Client: A tryptophan sits in a loop of my target, an iron-sulfur cluster carrier protein, at a site that mixes nonpolar and charged side chains. I have variants of a 74-residue minibinder against it.

The target sequence is: MKAPWKRNEGISEEQVRQVLRQVQEPVFQRDLVSLEMVKDIGIKGSKVSLTLELATPAHPLKEQIAAACREAVEQIEGVNEVEVALTANVVPHHAGDGQQAPLPGVKNIFAIGSGKGGVGKSTVSANLALALARYGAKVGLLDGDVYGPSIPMLLGIQADEKPAIQGNQMIPLTKYGIKVMSLGLLIEEDTAVVWRGPMLGKAVQQMLHDVAWGELDYLVIDLPPGTGDVQLTLAQSVPLAGAVVVTTPQNVALLDVRRAIGMFQRVQTPLLGIIENMSYFLCPHCGQRTDIFKHGGGRVASEKLGIPFLGEIPLDPSISIGGDEGTPVVAVDPEAQQTKIYMEIAGAVALRISLLNFEATRKPTIRWTGKKV

The starting binder is: SSRPYRIQMRILQRLLRKAMRGGLSEEEKEEIREILREIKRDSDRLLLNGEITDEEYLRIVITITKIKLLLIQQ

Predicted starting complex, target first:
């Protein structure tokens, strides 16, 4: 005879929610149910299915969270099979006082800048945008360099590929699953000679609003190199969710990083972090690392300025060759070490944007940590 | 808005609609390109003389660009 209170009445949705209240989201440090991340619970006999809706598709711990959910639900008496589906609802950035005009349908705009040219920023920008798209995000990439655009070559955009026009809007190109616009392809060199400083930045702003981006989770702006008036005007033209600074390991990297930071601080853009490009040599035959430079200038800048270090990207011939041939490593080689590095950095960027946006809705009362209640 | 800007934008909007309809001969496309070059020169002069604003000038240049792209597509 079985005890009357220990019955096989079946599995309930409330039982599933109750065990999932014990599963904490590791970055937001609240349970998944309180964060409203548990969706679409389905129960069929001894099988439980659910959807875990994350703050970004690029969450670096998403499989760990899914596994924790599966393990928690498997402890329920009568459960034999658990299916956890992953989806995402990217947290949008909201401009503070509304000083900049938003782009309709674009949840997050972030910029990639540098203190000088020659740091490989456009290669980093292209591969980060592609990494975000590989995670399943809706991604756009704007090449902001009118005078020497790199993005068309890096993505294999041919000279006869032009944006279409529909009504008053320019339709961006699509390449490797991302939407692409390059301002250098739209503005003739003769026209740009008349444009100086703030006018060029205003032109970029106007063309951003004339592009039919549609629904995007992320729009990546590859800023012109340096810290002049063009870069400043562009960076203040739209509400940026944050900025990434690309540098190199050389001793002068701190000066370059300070210059780029100074520009973003003027427009109160959150600093997402520093990427040290060309940080080490990665042997194409054995994969061994060689530290060509004794001094990690980007990492030192991160420590001195209190800005997150997002990672190191190796100097690797396959990254350079892929850029010249329009076959960026993230697009064509999912197993490359360089692809894994870009994926990790992109995940960190996406997660930091979502965390900052989440924290901004909570209005902190004390200025002593990055954590909010 | 300034009167010189409104005059030029009226012309540009008509050319834009014409280019959007399509069916233009190569002679008609070249005629439009010549008008666009003339509008560009006038707009440069108006900007330098302070007779149109930066924002007005940029709208003219962007509209010219859109028309040029439409002519290429045909």
């Amino acid at each position: 005879m079985k005890a009357p209170w220990k019955r096989n009445e079946g599995i309930s949705e409330e039982q599933v929610r109750q065990v999932l209240r014990q599963v904490q989201e590791p970055v937001f440090q609240r349970d998944l149910v309180s964060l409203e991340m548990v969706k679409d619970i389905g129960i069929k006999g001894s099988k439980v299915s659910l959807t875990l809706e994350l703050a970004t598709p690029a969450h670096p711990l998403k499989e760990q969270i899914a596994a924790a959910c599966r393990e928690a639900v498997e402890q329920i008496e009568g459960v034999n099979e658990v299916e956890v589906a992953l989806t995402a609802n990217v947290v949008p950035h909201h401009a503070g006082d509304g000083q900049q005009a938003p782009l309709p349908g674009v949840k997050n705009i972030f910029a990639i800048g540098s203190g000088k040219g020659g740091v490989g920023k456009s290669t980093v920008s292209a591969n980060l945008a592609l990494a975000l798209a590989r995670y399943g995000a809706k991604v756009g990439l704007l090449d902001g360099d009118v005078y020497g655009p790199s993005i068309p070559m890096l993505l294999g955009i041919q000279a006869d590929e032009k944006p279409a026009i529909q009504g008053n809007q320019m339709i961006p190109l699509t390449k490797y699953g991302i939407k692409v616009m390059s301002l250098g392809l739209l503005i003739e060199e003769d026209t740009a000679v008349v444009w100086r400083g703030p006018m060029l930045g205003k032109a970029v702003q106007q063309m951003l609003h004339d592009v039919a981006w549609g629904e995007l989770d992320y729009l990546v702006i590859d800023l012109p190199p340096g810290t002049g008036d063009v870069q400043l005007t562009l960076a203040q033209s739209v509400p940026l969710a944050g900025a990434v600074v690309v540098t190199t390991p050389q001793n002068v990297a701190l000066l370059d990083v300070r210059r780029a930071i100074g520009m973003f601080q003027r427009v109160q853009t959150p600093l997402l972090g520093i990427i040290e490009n060309m940080s080490y040599f990665l042997c194409p035959h054995c994969g061994q690392r060689t530290d060509i430079f004794k001094h990690g200038g980007g990492r030192v800048a991160s420590e001195k300025l209190g800005i997150p270090f997002l990672g190191e990207i190796p100097l690797d011939p396959s990254i350079s060759i892929g850029g010249d041939e329009g076959t960026p490593v993230v697009a064509v080689d999912p197993e490359a070490q360089q692809t894994k590095i870009y994926m990790e950095i992109a995940g960190a960027v996406a997660l930091r944007i979502s965390l900052l946006n989440f924290e901004a809705t909570r209005k902190p009362t004390i200025r002593w940590t990055g954590k909010k209640v | 808005s300034s009167r010189p800007y409104r005059i030029q934008m009226r012309i540009l909007q008509r050319l834009l609609r014409k280019a959007m309809r399509g069916g233009l001969s190569e002679e008609e496309k070249e005629e439009i390109r010549e008008i666009l070059r003339e509008i560009k020169r006038d707009s440069d002069r108006l900007l330098l003389n302070g007779e149109i604003t930066d924002e007005e000038y940029l709208r003219i240049v962007i509209t010219i660009t859109k028309i040029k792209l439409l002519l290429i597509q045909q």

Consultant: That is the target's Trp195, which the binder's third helix meets through Tyr57 and Leu58. All structures here are computer models, and every outcome is predicted from them rather than measured. Each variant is compared with the baseline, the best design up to that point.

Client: What does changing the binder's leucine 70 to tyrosine do?

Consultant: It is predicted to be strongly advantageous, and becomes the baseline. The leucine, on helix 3, rests against the target's Ile165, which the tyrosine only grazes, so the local contacts don't explain the gain. A shift in seating might, since binder Asp44, Leu47 and Leu48 now reach target Val193, though some other contacts lapse.

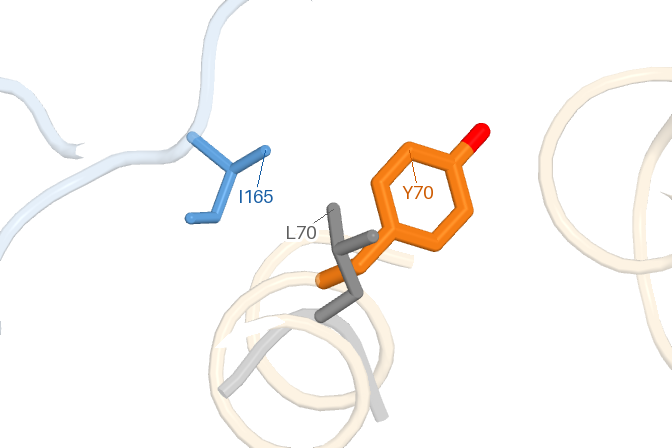
Leucine 70 to tyrosine beside target Ile165, with the old side chain gray, the new one orange and the target's residues blue. These views use one predicted model apiece and draw its polar contacts as dashes; the discussion ignores those that don't recur across predictions.

Client: And lysine 66 to histidine, on the same helix?

Consultant: That mutation is predicted to be severely damaging. The lysine lies against the target's Ile165 and Met170, hydrogen-bonds to the Asn168 backbone and forms a salt bridge with Asp210. With histidine, the binder has no reliable placement. A shorter, mostly uncharged ring probably cannot make those polar links.

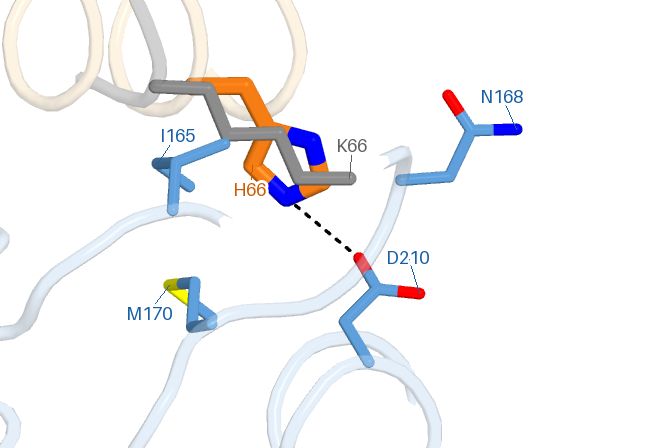
Lysine 66 to histidine, with target Ile165, Asn168, Met170 and Asp210.

Client: How does isoleucine 62 to asparagine fare?

Consultant: It too is predicted to be very damaging. This helix 3 isoleucine touches target Leu186 and Gln206, and the variant's position on the target is uncertain. A small polar amide is likely a poor substitute for that nonpolar packing.

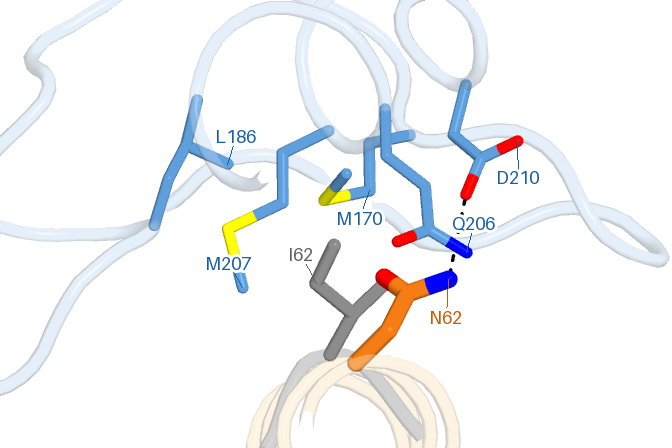
Isoleucine 62 to asparagine, near target Leu186, Gln206 and Met207.

Client: What about leucine 69 to valine?

Consultant: Although conservative, the swap is predicted to be highly damaging. Leu69 extends from helix 3 to the target's Lys162, Pro163, Ile165 and Met170, while the valine variant yields no trustworthy complex. Valine is shorter and less suited to a helix, and either could matter.

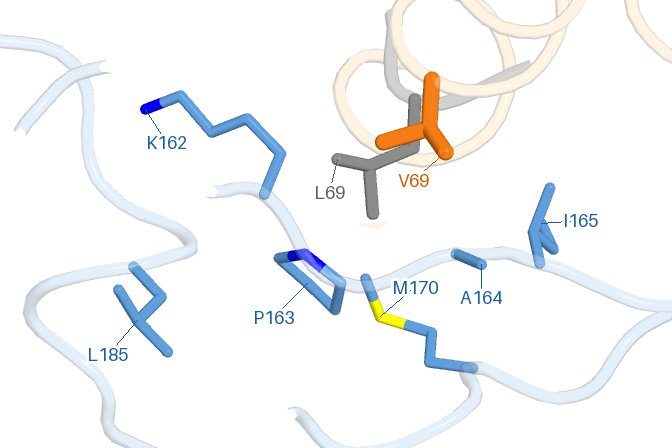
Leucine 69 to valine, among target Lys162, Pro163, Ile165 and Met170.

Client: Suppose leucine 69 to methionine comes with tyrosine 70 to valine?

Consultant: Together they are predicted to be severely damaging. Both original residues lie by target Ile165, and their replacements cannot be placed with confidence. Flexible methionine may fit less snugly than leucine, but neither mutation can be blamed alone.

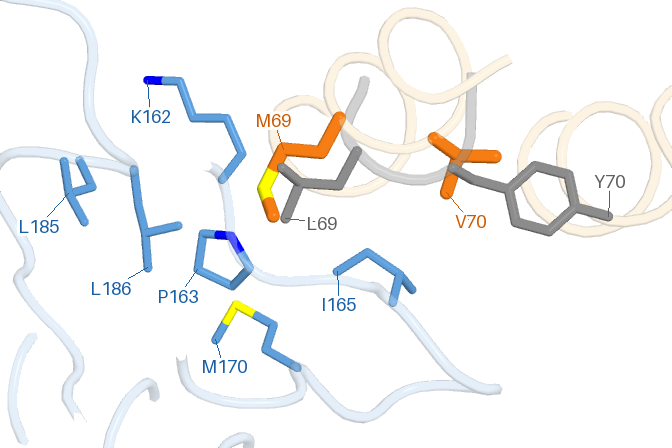
Leucine 69 to methionine and tyrosine 70 to valine, with target Pro163, Ile165 and Met170.

Client: And leucine 69 to proline?

Consultant: Proline is predicted to be very damaging. No dependable arrangement replaces the leucine's fit against target Pro163, Ile165 and Met170. Proline lacks the backbone hydrogen that a helix needs for bonding, so it may distort helix 3 as well as shorten the reach.

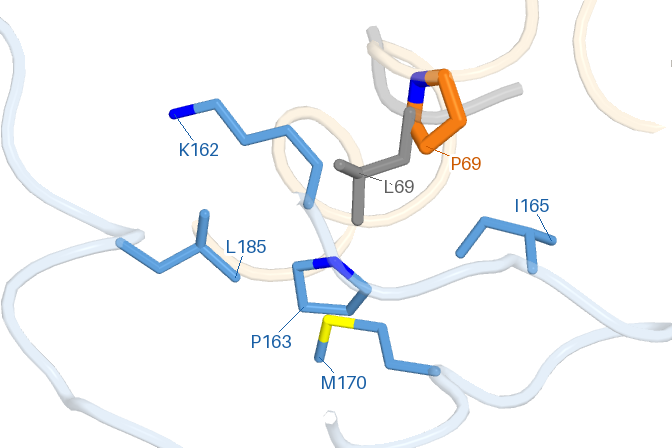
Leucine 69 to proline, laid onto the baseline's pose beside target Pro163, Ile165 and Met170.

Client: On helix 2, what happens with leucine 47 to glutamine?

Consultant: This is predicted to be strongly damaging. The leucine sits against target Val193 and Met199, both nonpolar, and with glutamine the docking becomes uncertain. An amide there would presumably give up water without finding a good hydrogen-bond partner.

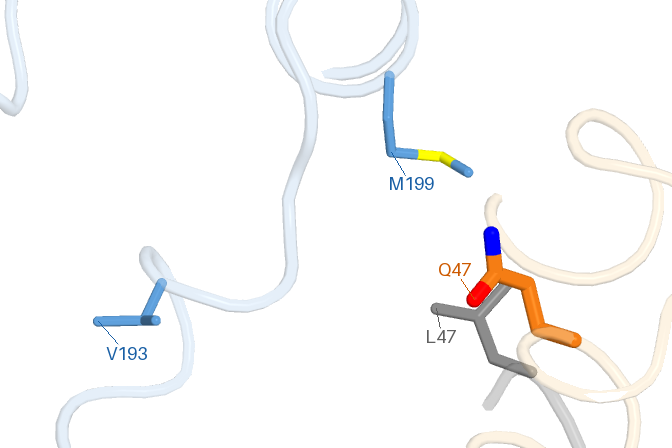
Leucine 47 to glutamine, with target Val193 and Met199.

Client: What does isoleucine 62 to glutamate give?

Consultant: A variant predicted to be damaging, though less so than asparagine. Glutamate hydrogen-bonds to target Gln206, but gives up the packing on Leu186 and brings its negative charge close to Asp210. Repulsion and lost nonpolar contact plausibly outweigh the new bond.

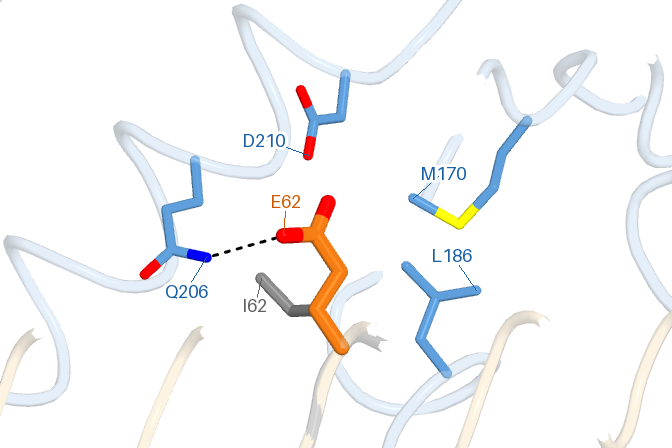
Isoleucine 62 to glutamate, near target Leu186, Gln206 and Asp210.

Client: And isoleucine 62 to phenylalanine?

Consultant: Phenylalanine is predicted to be advantageous, and joins Tyr70 in the baseline. Where isoleucine meets target Leu186 and Gln206, the ring lies along a target helix at Ala203, Gln206 and Met207. The larger nonpolar side chain seems to fill this space better. Binder Thr65 also gains a hydrogen bond to the target's Leu186 backbone, while helix 2 loses some contact with target Val193.

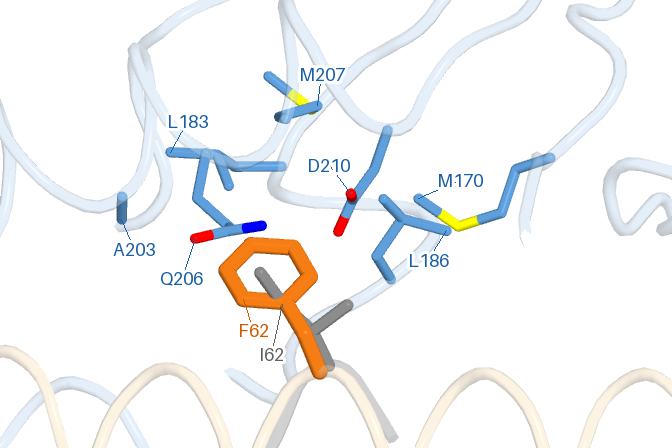
Isoleucine 62 to phenylalanine, with target Leu186, Ala203, Gln206 and Met207.

Client: How about glutamine 13 to asparagine?

Consultant: It is predicted to be tolerated, with essentially no change, and is not carried forward. Neither residue at this helix 1 position keeps in touch with the target, which probably explains the indifference.

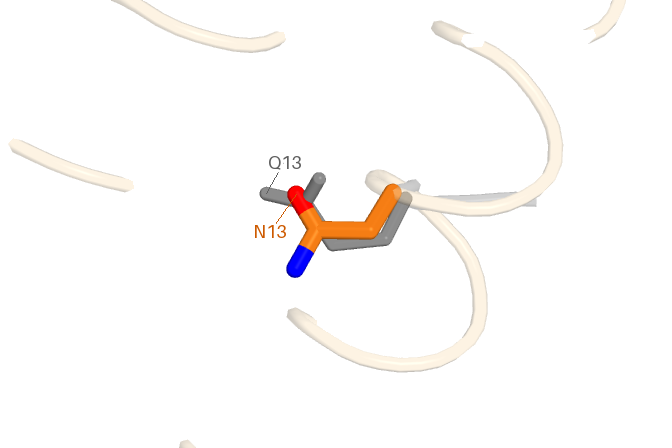
Glutamine 13 to asparagine, with no target residue near enough to draw.

Client: What follows from phenylalanine 62 to threonine?

Consultant: That is predicted to be highly damaging. Threonine touches and hydrogen-bonds to target Gln206, but no longer reaches Ala203 or Met207. As with glutamate, a bond to Gln206 apparently cannot make up for nonpolar bulk.

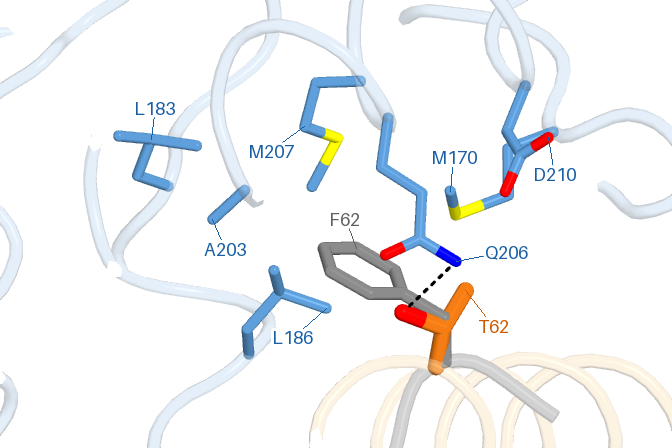
Phenylalanine 62 to threonine, beside target Ala203, Gln206 and Met207.

Client: And glutamate 55 to glycine?

Consultant: The mutation is predicted to be tolerated, roughly level with the baseline, which keeps its glutamate. Glycine removes a salt bridge from helix 3 to target Lys202. That pairing may be worth little, or the bridge that appears between binder Lys68 and target Glu188 may compensate.

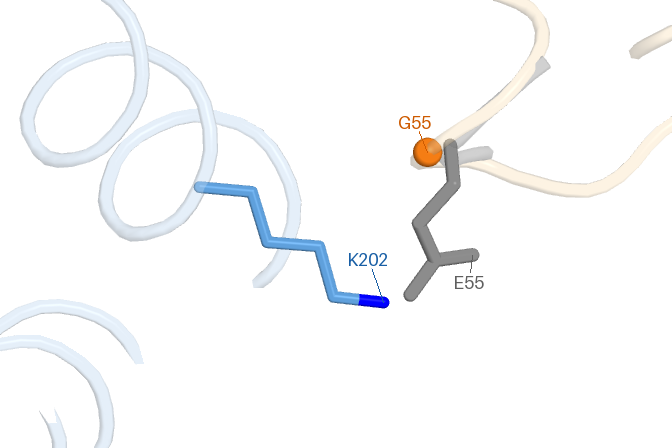
Glutamate 55 to glycine, with target Lys202.

Client: What about lysine 40 to tyrosine together with isoleucine 72 to methionine?

Consultant: The pair is predicted to be advantageous, and both enter the baseline. On helix 2, the lysine leans on target Thr191, whereas tyrosine lies against Glu188 and hydrogen-bonds to the backbone of Leu186 and Glu188. On helix 3, methionine settles against target Lys162, which isoleucine only brushes. Binder Asp44 also gains hydrogen bonds to target Thr191 and Ala192, while binder Asp54 loses a salt bridge to target Lys202. Either mutation, or both, could supply the benefit.

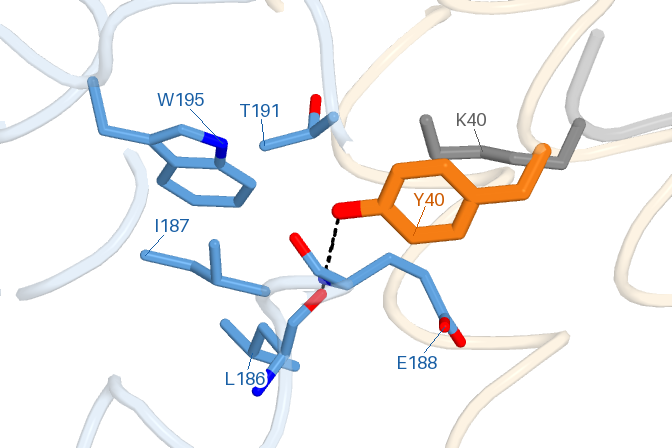
Lysine 40 to tyrosine, near target Leu186, Glu188 and Thr191.

Client: How does leucine 47 to isoleucine compare?

Consultant: It is predicted to be damaging. Isoleucine keeps the contact with target Val193 and even adds Met199, so local packing doesn't account for the result. Binder Tyr70 loses a hydrogen bond to the target's Gly167 backbone, which may reflect a less favorable seating.

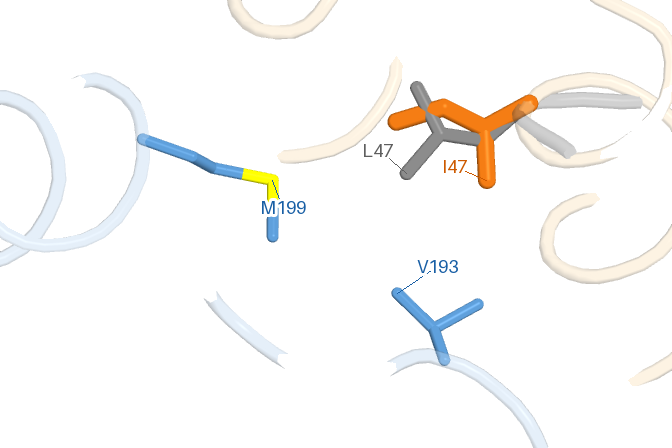
Leucine 47 to isoleucine, with target Val193 and Met199.

Client: And phenylalanine 62 to arginine with leucine 69 to tyrosine?

Consultant: This combination is predicted to be severely damaging. Arginine forms a salt bridge with target Asp210, but drops the ring's contacts with Leu186, Gln206 and Met207. Binder Lys66 loses its own links to target Asp210 and Asn168, perhaps through competition. The tyrosine keeps target Pro163 but trades Ile165 and Met170 for Ala164. The effects of the two mutations cannot be separated.

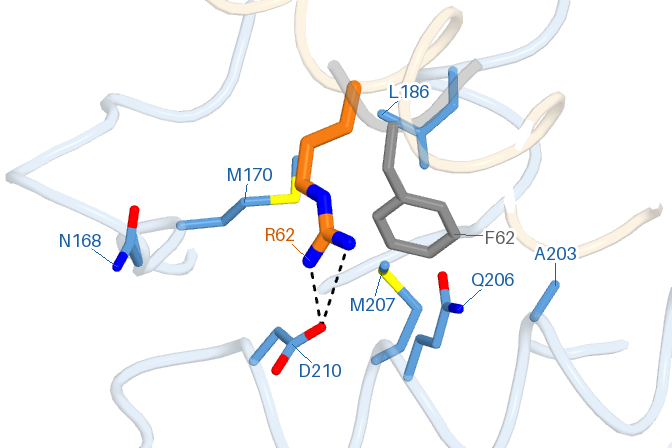
Phenylalanine 62 to arginine, among target Met170, Leu186, Met207 and Asp210.

Client: What does leucine 58 to glutamate do?

Consultant: It is predicted to be very damaging. The helix 3 leucine nestles among target Trp195, Met199, Lys202 and Ala203, and glutamate leaves no convincing bound arrangement. Burying a charge in this largely nonpolar patch is probably costly, even with Lys202 nearby.

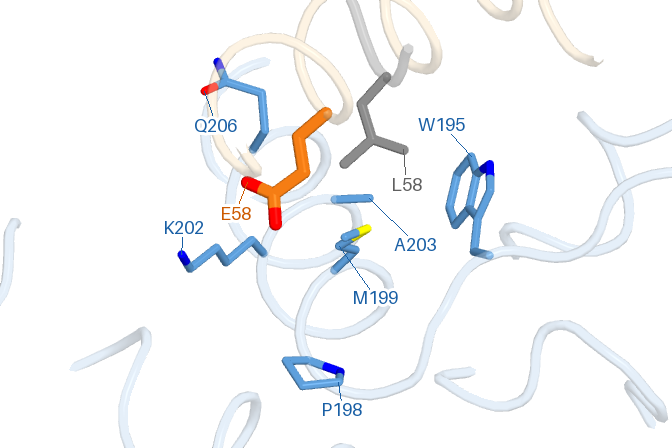
Leucine 58 to glutamate, with target Trp195, Met199, Lys202 and Ala203.

Client: Which design ranks highest overall?

Consultant: The one carrying Tyr40, Phe62, Tyr70 and Met72, which is predicted to be far better than the start and has a confidently modelled interface.

Its sequence is: SSRPYRIQMRILQRLLRKAMRGGLSEEEKEEIREILREIYRDSDRLLLNGEITDEEYLRIVFTITKIKLYLMQQ

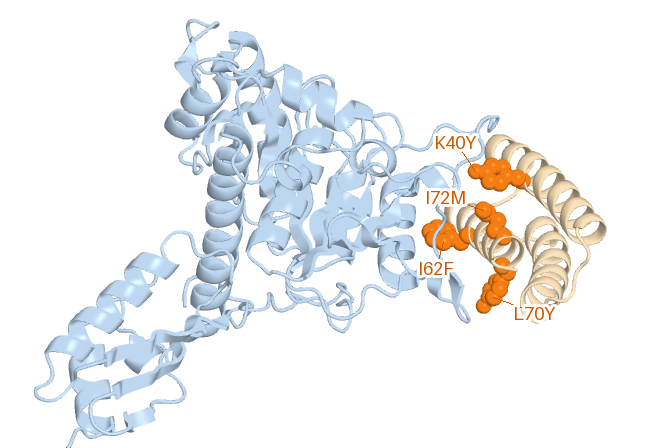
The final complex, with the target pale blue, the binder pale orange and side chains that differ from the start as orange spheres.

Client: So what does this target want from a binder?

Consultant: The predictions favor a nonpolar face on helix 3: leucine at 58 against target Trp195 and Met199, phenylalanine at 62 by Leu186 and Met207, and leucine at 69 against Pro163, Ile165 and Met170. They also favor lysine at 66, reaching target Asp210 and Asn168, leucine at 47 beside target Val193, and tyrosine over leucine at 70. Binder Tyr40 and Met72 are supported only as a pair, while positions 13 and 55 accept the mutations tried.

They argue against polar or charged replacements at 47, 58 and 62, histidine at 66 and proline at 69. Shape appears to matter too, since even valine at 69 and isoleucine at 47 weaken predicted binding.